Nanobody recognition of a Holliday junction resolvase

The target was a Holliday junction resolvase from Bacillota, or possibly one domain of it; such enzymes cut four-way DNA junctions. Its binding site combined a helical face with neighbouring loops rich in charged residues.

Target sequence: MVEFTIHGELPNLNEIIAVSKKHWSSYSRMKKTYTHLVKLHARNLPKIEQADFEITWYCKDRRQDKDNVIAGQKFIFDGLVDAGVLINDGWSQIGDIKHTFEVDKKNPRVEVRIEEVS

Starting nanobody (VHH), 125 residues: QVQLVESGGGSVQAGGSLRLSCAASGYTFAISLLGWFRQAPGKEREGVAALHTFLDSTYYADSVKGRFTVSLDNAKNTVYLQMNSLKPEDTALYYCAAKIGGAGDPLDPDDYDYWGQGTQVTVSA

All structures and changes in binding described here were predicted, not measured. Numbering is sequential along each chain and follows no antibody scheme.

Initially, the binder's CDR1 lay against target T33, H36, L37 and L40, while CDR2 covered the helical surface around V19, M30 and Y34. CDR3 reached target E9, E15 and the basic residues K60, R63 and K105. Each candidate carried mutations in the nanobody and was compared with the reference, the best design up to that point.

1. F29→H + D111→E left predicted binding essentially unchanged. In CDR1, phenylalanine had packed against target T33, H36 and L40, whereas histidine only brushed T33 and H36. In CDR3, glutamate kept the backbone hydrogen bond to K60 and the salt bridge to R63, and no longer lay close to the acidic D61. That relief may have offset the lost packing. The starting design remained the reference.

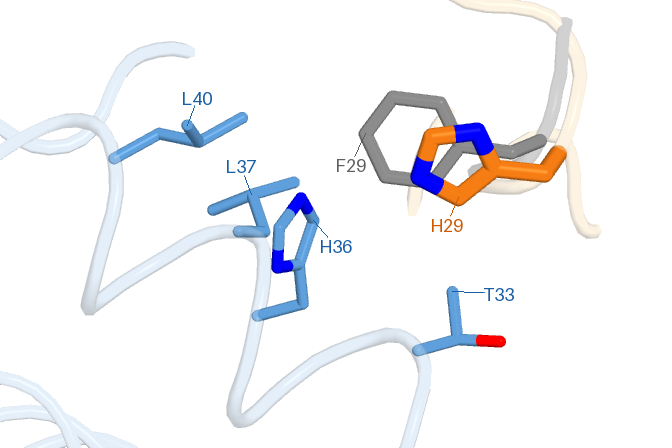
F29→H beside target T33, H36, L37 and L40, with the old side chain in gray, the new one in orange and target residues in blue. Only one of the repeated predictions is pictured each time, with dashes for its possible hydrogen bonds; a bond that most other predictions lack is treated as absent in the text.

2. H52→S + G102→S ranked worse. The CDR2 histidine had donated a hydrogen bond to target E15, and the shorter serine made no lasting contact. The serine replacing the CDR3 glycine packed against E15, but binder F54 lost its hold on target V19. The missing hydrogen bond was a plausible cost, although the mutations were not separated.

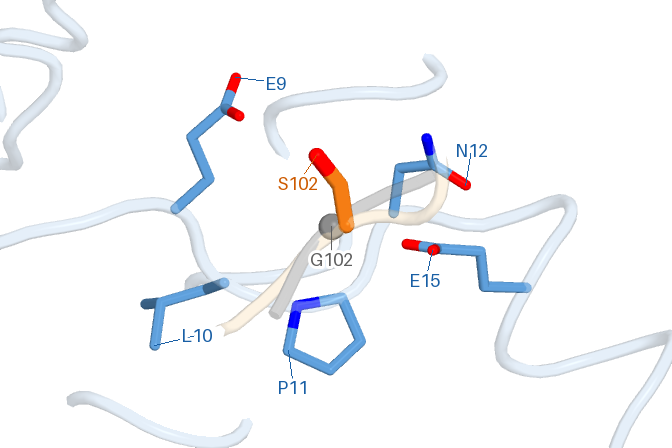
G102→S with target E9, L10, P11, N12 and E15.

3. I31→F + D111→S was predicted to boost binding. The new CDR1 phenylalanine grazed target Y34, where isoleucine had made no steady contact. Serine gave up the aspartate's bonds to K60 and R63, along with its unfavourable proximity to D61. Elsewhere, binder Y27 gained packing on H41 and A30 on L37, while I100 paired backbones with target E9. The benefit therefore seemed indirect, perhaps from better seating of the loops. This candidate became the reference.

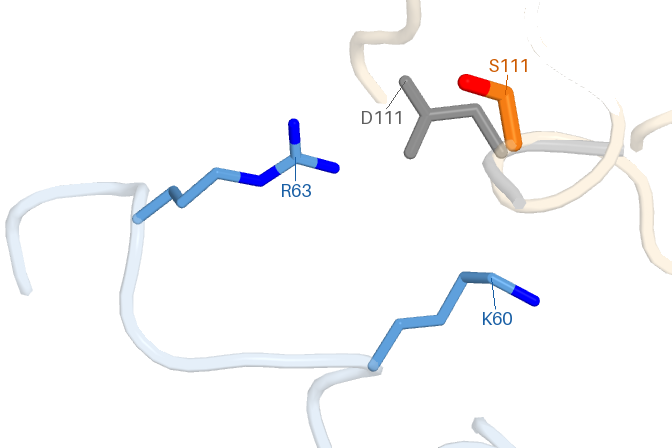
D111→S near target K60 and R63.

4. F29→L + S32→E, both in CDR1, sharply reduced predicted binding. Leucine barely reached target T33, whereas phenylalanine had covered T33, H36, L37 and L40. Glutamate hydrogen-bonded to Y34, which serine had only skimmed, but placed a negative charge beside target E15. Binder H52 also lost its bond to E15. Both poorer packing and charge repulsion could have contributed.

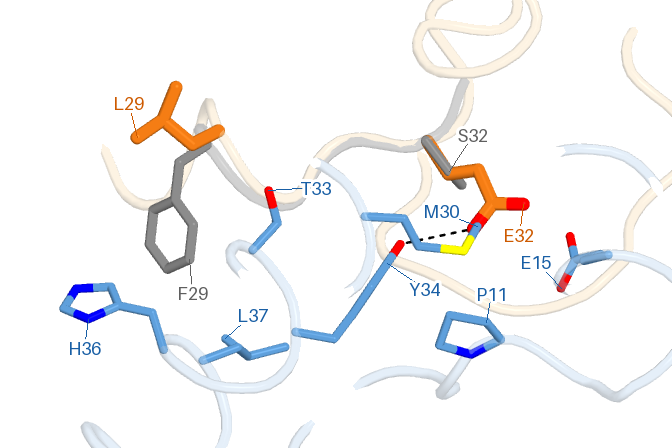
F29→L + S32→E among target E15, T33, Y34, H36 and L37.

5. With F54→W alone, in CDR2, the design ranked worse. Tryptophan retained packing on target R29, M30, T33 and Y34 and added a hydrogen bond to Y34. However, it lost V19, and the backbone hydrogen bond between binder T53 and target R29 disappeared. The larger ring apparently fitted this surface less well than phenylalanine.

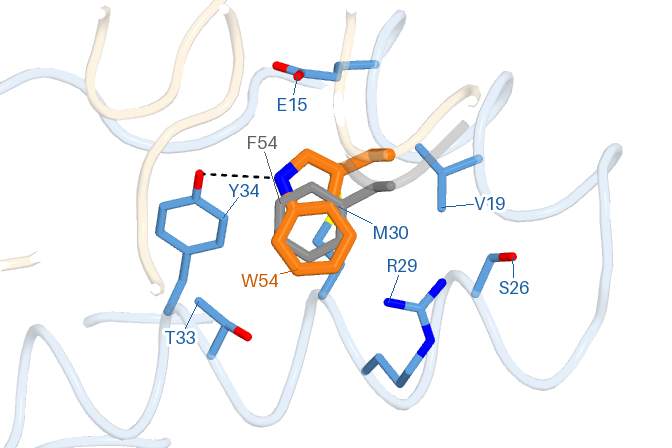
F54→W amid target V19, R29, M30, T33 and Y34.

6. F29→I + Y112→P ranked far worse. Isoleucine packed only on target T33, abandoning H36, L37 and L40. In CDR3, proline formed a backbone hydrogen bond to K60, which tyrosine had scarcely touched, but binder K99 also came close to that like-charged residue. Together with the histidine and leucine variants, this suggested that a flat ring suited position 29 better than a branched chain, though each had a partner mutation.

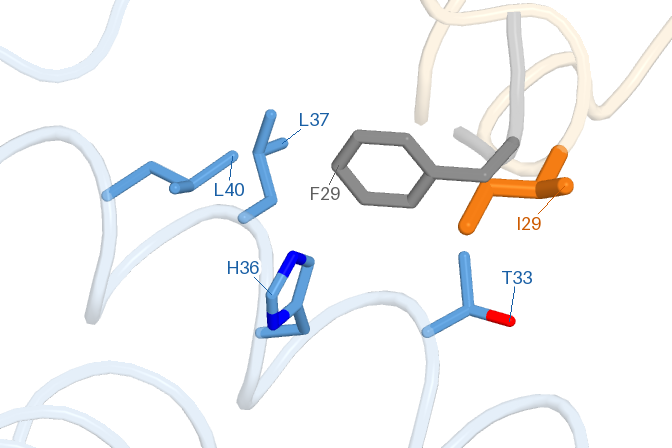
F29→I facing target T33, H36, L37 and L40.

7. Predicted binding was about the same after I100→E + D113→L, both in CDR3. Glutamate made only glancing contacts, and the backbone pairing with target E9 passed from binder position 100 to G101. Leucine exchanged the aspartate's salt bridge to K60, and its repulsion from E9, for packing on K60 and P108. Binder D110 lost its salt bridge to K105. Gains and losses may have cancelled, and the reference stood.

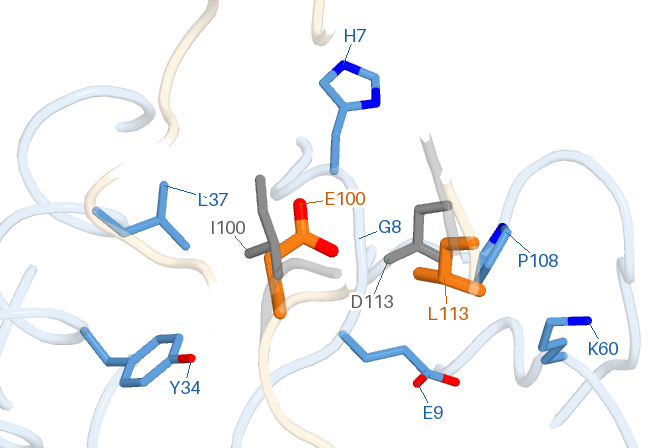
I100→E + D113→L with target H7, G8, E9, K60 and P108.

8. A30→Y + D113→V improved predicted binding. In CDR1, tyrosine preserved the alanine's backbone hydrogen bond to target Y34 and its packing on L37, then added packing on T33 and H36 and a hydrogen bond to H36. It largely took over from binder F29, which withdrew from H36, L37 and L40. Valine, like leucine before it, replaced the charged interactions of D113 with packing on P108 and K60, whose long side chain offers a nonpolar surface. Either mutation could have supplied the gain, and both entered the reference.

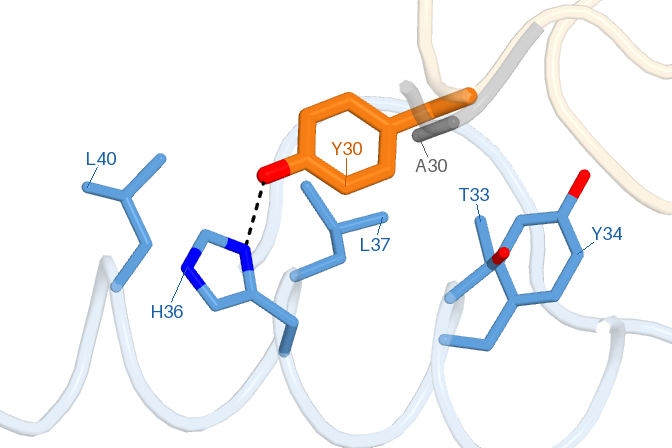
A30→Y against target T33, Y34, H36, L37 and L40.

9. F54→V + G102→F was predicted to diminish binding greatly. Valine made a backbone hydrogen bond to target R29 but kept only M30 of the phenylalanine's broad packing. The new CDR3 ring settled on E15, V19 and M30, while the glycine's backbone bonds to L10 and E15 were lost. Binder Y30 also lost its contacts with T33 and Y34. An aromatic ring supplied from another loop apparently could not stand in for F54.

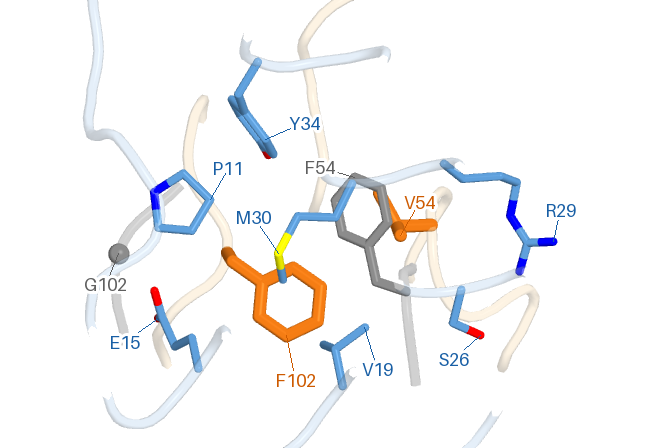
F54→V + G102→F around target E15, V19, R29, M30 and Y34.

10. F54→W + L55→K, neighbours in CDR2, ranked far worse. No reliable binding pose emerged, so the new contacts could not be read. In the reference, F54 had covered the helical patch, and L55 had rested on target V19 and K22. Tryptophan had already been unfavourable alone, and a lysine near K22 might have added repulsion.

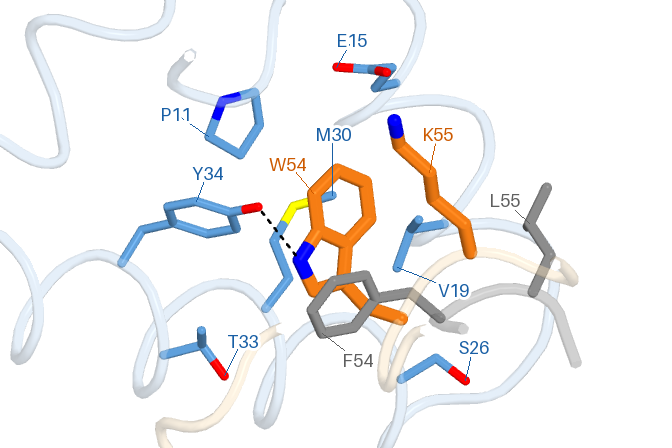
F54→W + L55→K with target E15, V19, M30, T33 and Y34.

11. Predicted binding fell steeply with Y27→L + D108→W. The CDR1 tyrosine had spanned target H7, L37 and H41, but leucine held none of them. In CDR3, tryptophan packed on R63 in place of the aspartate's salt bridge, and binder D110 lost its backbone hydrogen bond to the same arginine. Separate parts of the interface suffered together, so neither mutation could be singled out.

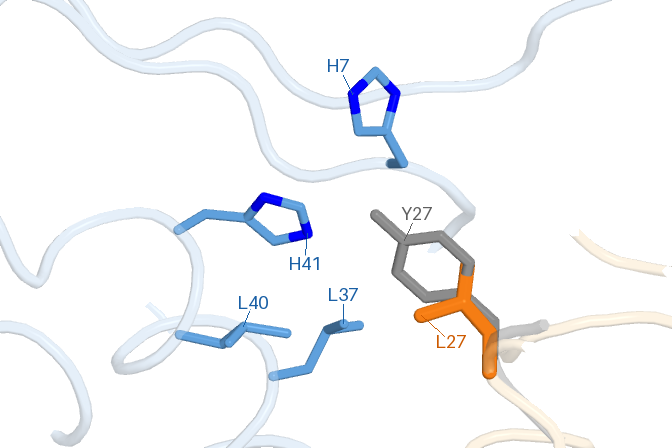
Y27→L near target H7, L37, L40 and H41.

12. S32→N + L55→Q made no appreciable difference to predicted binding. Asparagine in CDR1 touched target E15 and Y34 as lightly as serine had. Glutamine in CDR2 still packed on K22, though without the leucine's contact with V19 or its backbone bond to K22. The binder also lost the K99 salt bridge to E9 and the G102 bond to E15, while A103 gained packing on Q64. These contacts did not readily explain the neutral result, and the reference was kept.

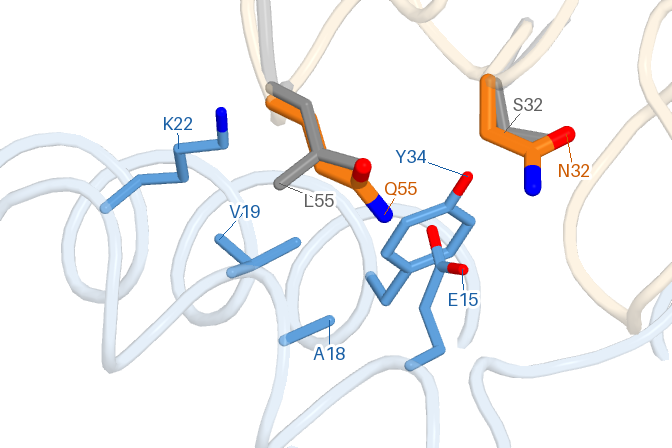
S32→N + L55→Q beside target E15, A18, V19, K22 and Y34.

13. L55→D ranked worse. Aspartate formed a salt bridge with target K22, but neither it nor binder F54 now packed on V19, and both H52 and G102 lost their hydrogen bonds to E15. Since glutamine had been tolerated in the preceding pair, the short, charged side chain seemed a likelier problem than polarity itself, perhaps because it disturbed the contacts around the acidic E15.

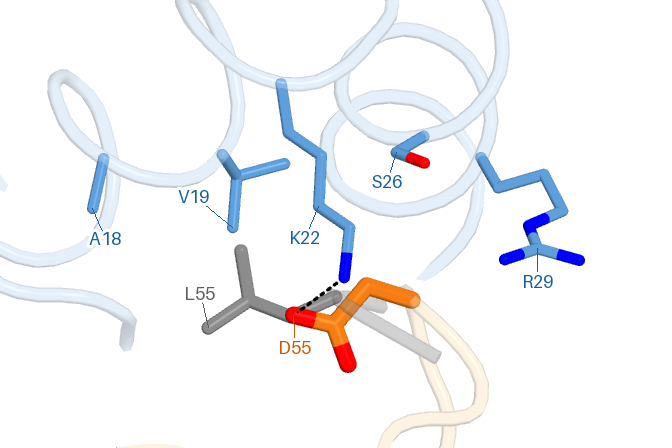
L55→D with target A18, V19, K22, S26 and R29.

14. Y30→Q + G102→L greatly reduced predicted binding. The complex could not be modelled with confidence, leaving the cause uncertain. The mutations removed the CDR1 ring that had lain on target T33, H36 and L37, and added bulk where the CDR3 backbone had bonded to L10 and E15. Every candidate that had replaced G102 ranked lower, although never with that mutation alone.

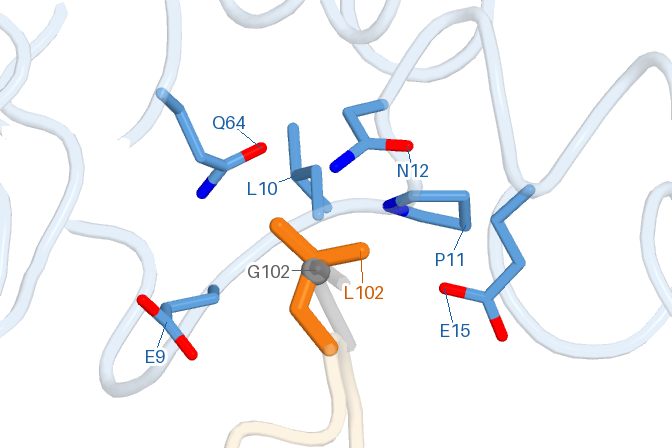
G102→L among target E9, L10, P11, N12, E15 and Q64.

15. The CDR3 pair D110→E + Y114→L ranked far worse. Glutamate traded the aspartate's backbone hydrogen bond to target R63 for one to K60 and a salt bridge to K105. Leucine lost the tyrosine's hydrogen bond to H7, and binder Y27 came away from H7, L37 and H41. This suggested that Y114 might help hold Y27 against that edge of the site.

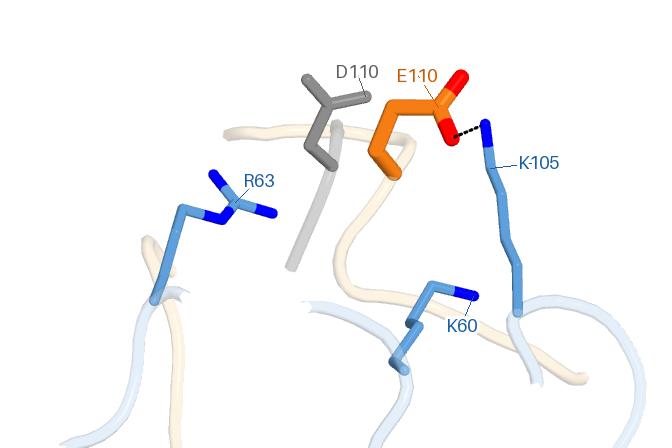
D110→E near target K60, R63 and K105.

16. G104→T, in CDR3, was predicted to boost binding. Glycine had made no persistent contact, whereas threonine packed against target Q64. Nearby, binder A103 gained a backbone hydrogen bond to E15, D105 a salt bridge to R63, and S111 a hydrogen bond to R63, although L55 lost its packing on K22. The β-branched residue may have steadied the loop as well as adding contact surface. This single mutation was carried into the reference.

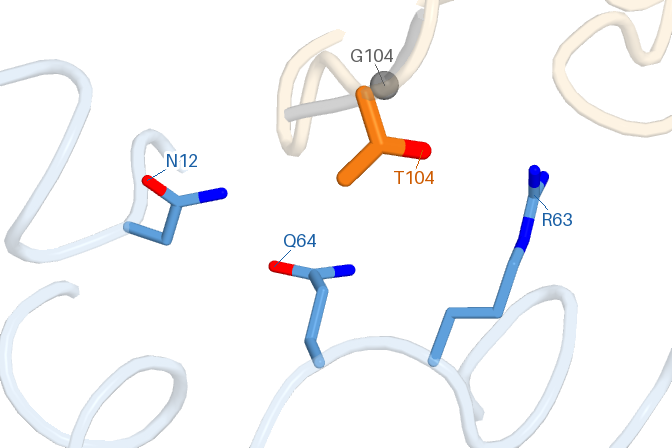
G104→T beside target N12, R63 and Q64.

17. Y30→L + L55→Y was predicted to diminish binding severely. No dependable pose was obtained. Leucine could not reproduce the tyrosine's side-chain hydrogen bond to target H36, and a ring at position 55 may have been too large for the contact with A18 and V19. Both explanations remained conjecture, and the reference was unchanged.

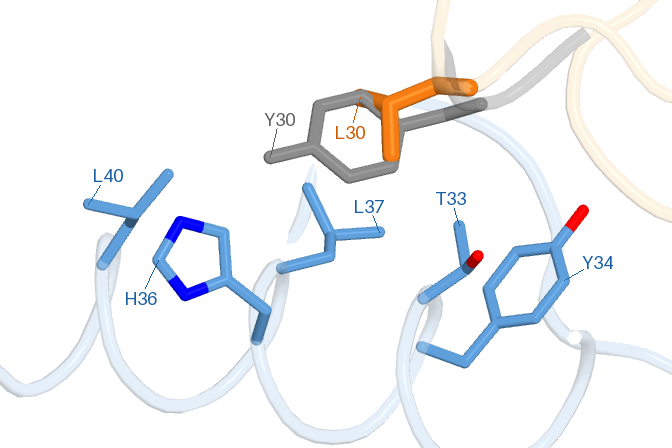
Y30→L facing target T33, Y34, H36, L37 and L40.

The best design overall was candidate 16, carrying A30→Y + I31→F + G104→T + D111→S + D113→V. It ranked far better than the starting nanobody, and its interface was predicted with confidence.

Final sequence: QVQLVESGGGSVQAGGSLRLSCAASGYTFYFSLLGWFRQAPGKEREGVAALHTFLDSTYYADSVKGRFTVSLDNAKNTVYLQMNSLKPEDTALYYCAAKIGGATDPLDPDSYVYWGQGTQVTVSA

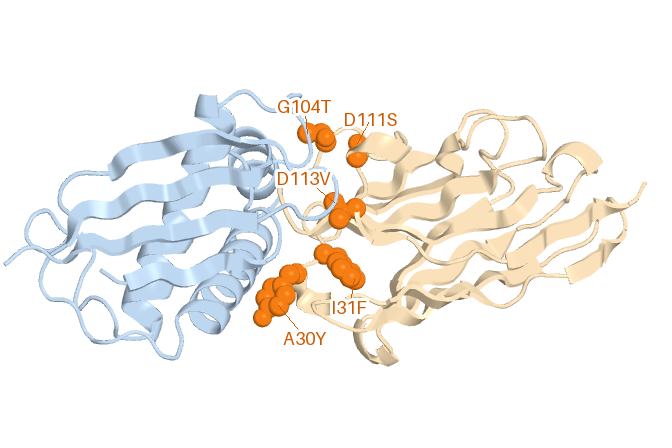
The whole final complex, with the target in pale blue, the binder in pale orange and side chains that differ from the start as orange spheres.

On the helical face, the predictions favoured aromatic side chains of the right size: binder Y27 on target H7, L37 and H41, Y30 on T33, H36 and L37, and F54 across V19, R29, M30, T33 and Y34. Binder L55 suited A18 and V19, while H52 and Y114 supplied hydrogen bonds to target E15 and H7.

Along the target's loops, they favoured a close-lying CDR3, with the I100 and G102 backbones bonded to target E9 and L10, and threonine at 104 against Q64. Binder D105 and D108 answered the charge of target R63, and K99 that of E9. The best design carried uncharged residues at 111 and 113, where aspartates had sat near target D61 and E9.

The clearest things to avoid were tryptophan at binder position 54 and aspartate at 55, each unfavourable alone. Paired mutations also argued against replacing the interface aromatics with aliphatic residues, enlarging G102, or placing an acid at 32 beside target E15. An added hydrogen bond or salt bridge did not improve predicted binding when the surrounding fit was lost.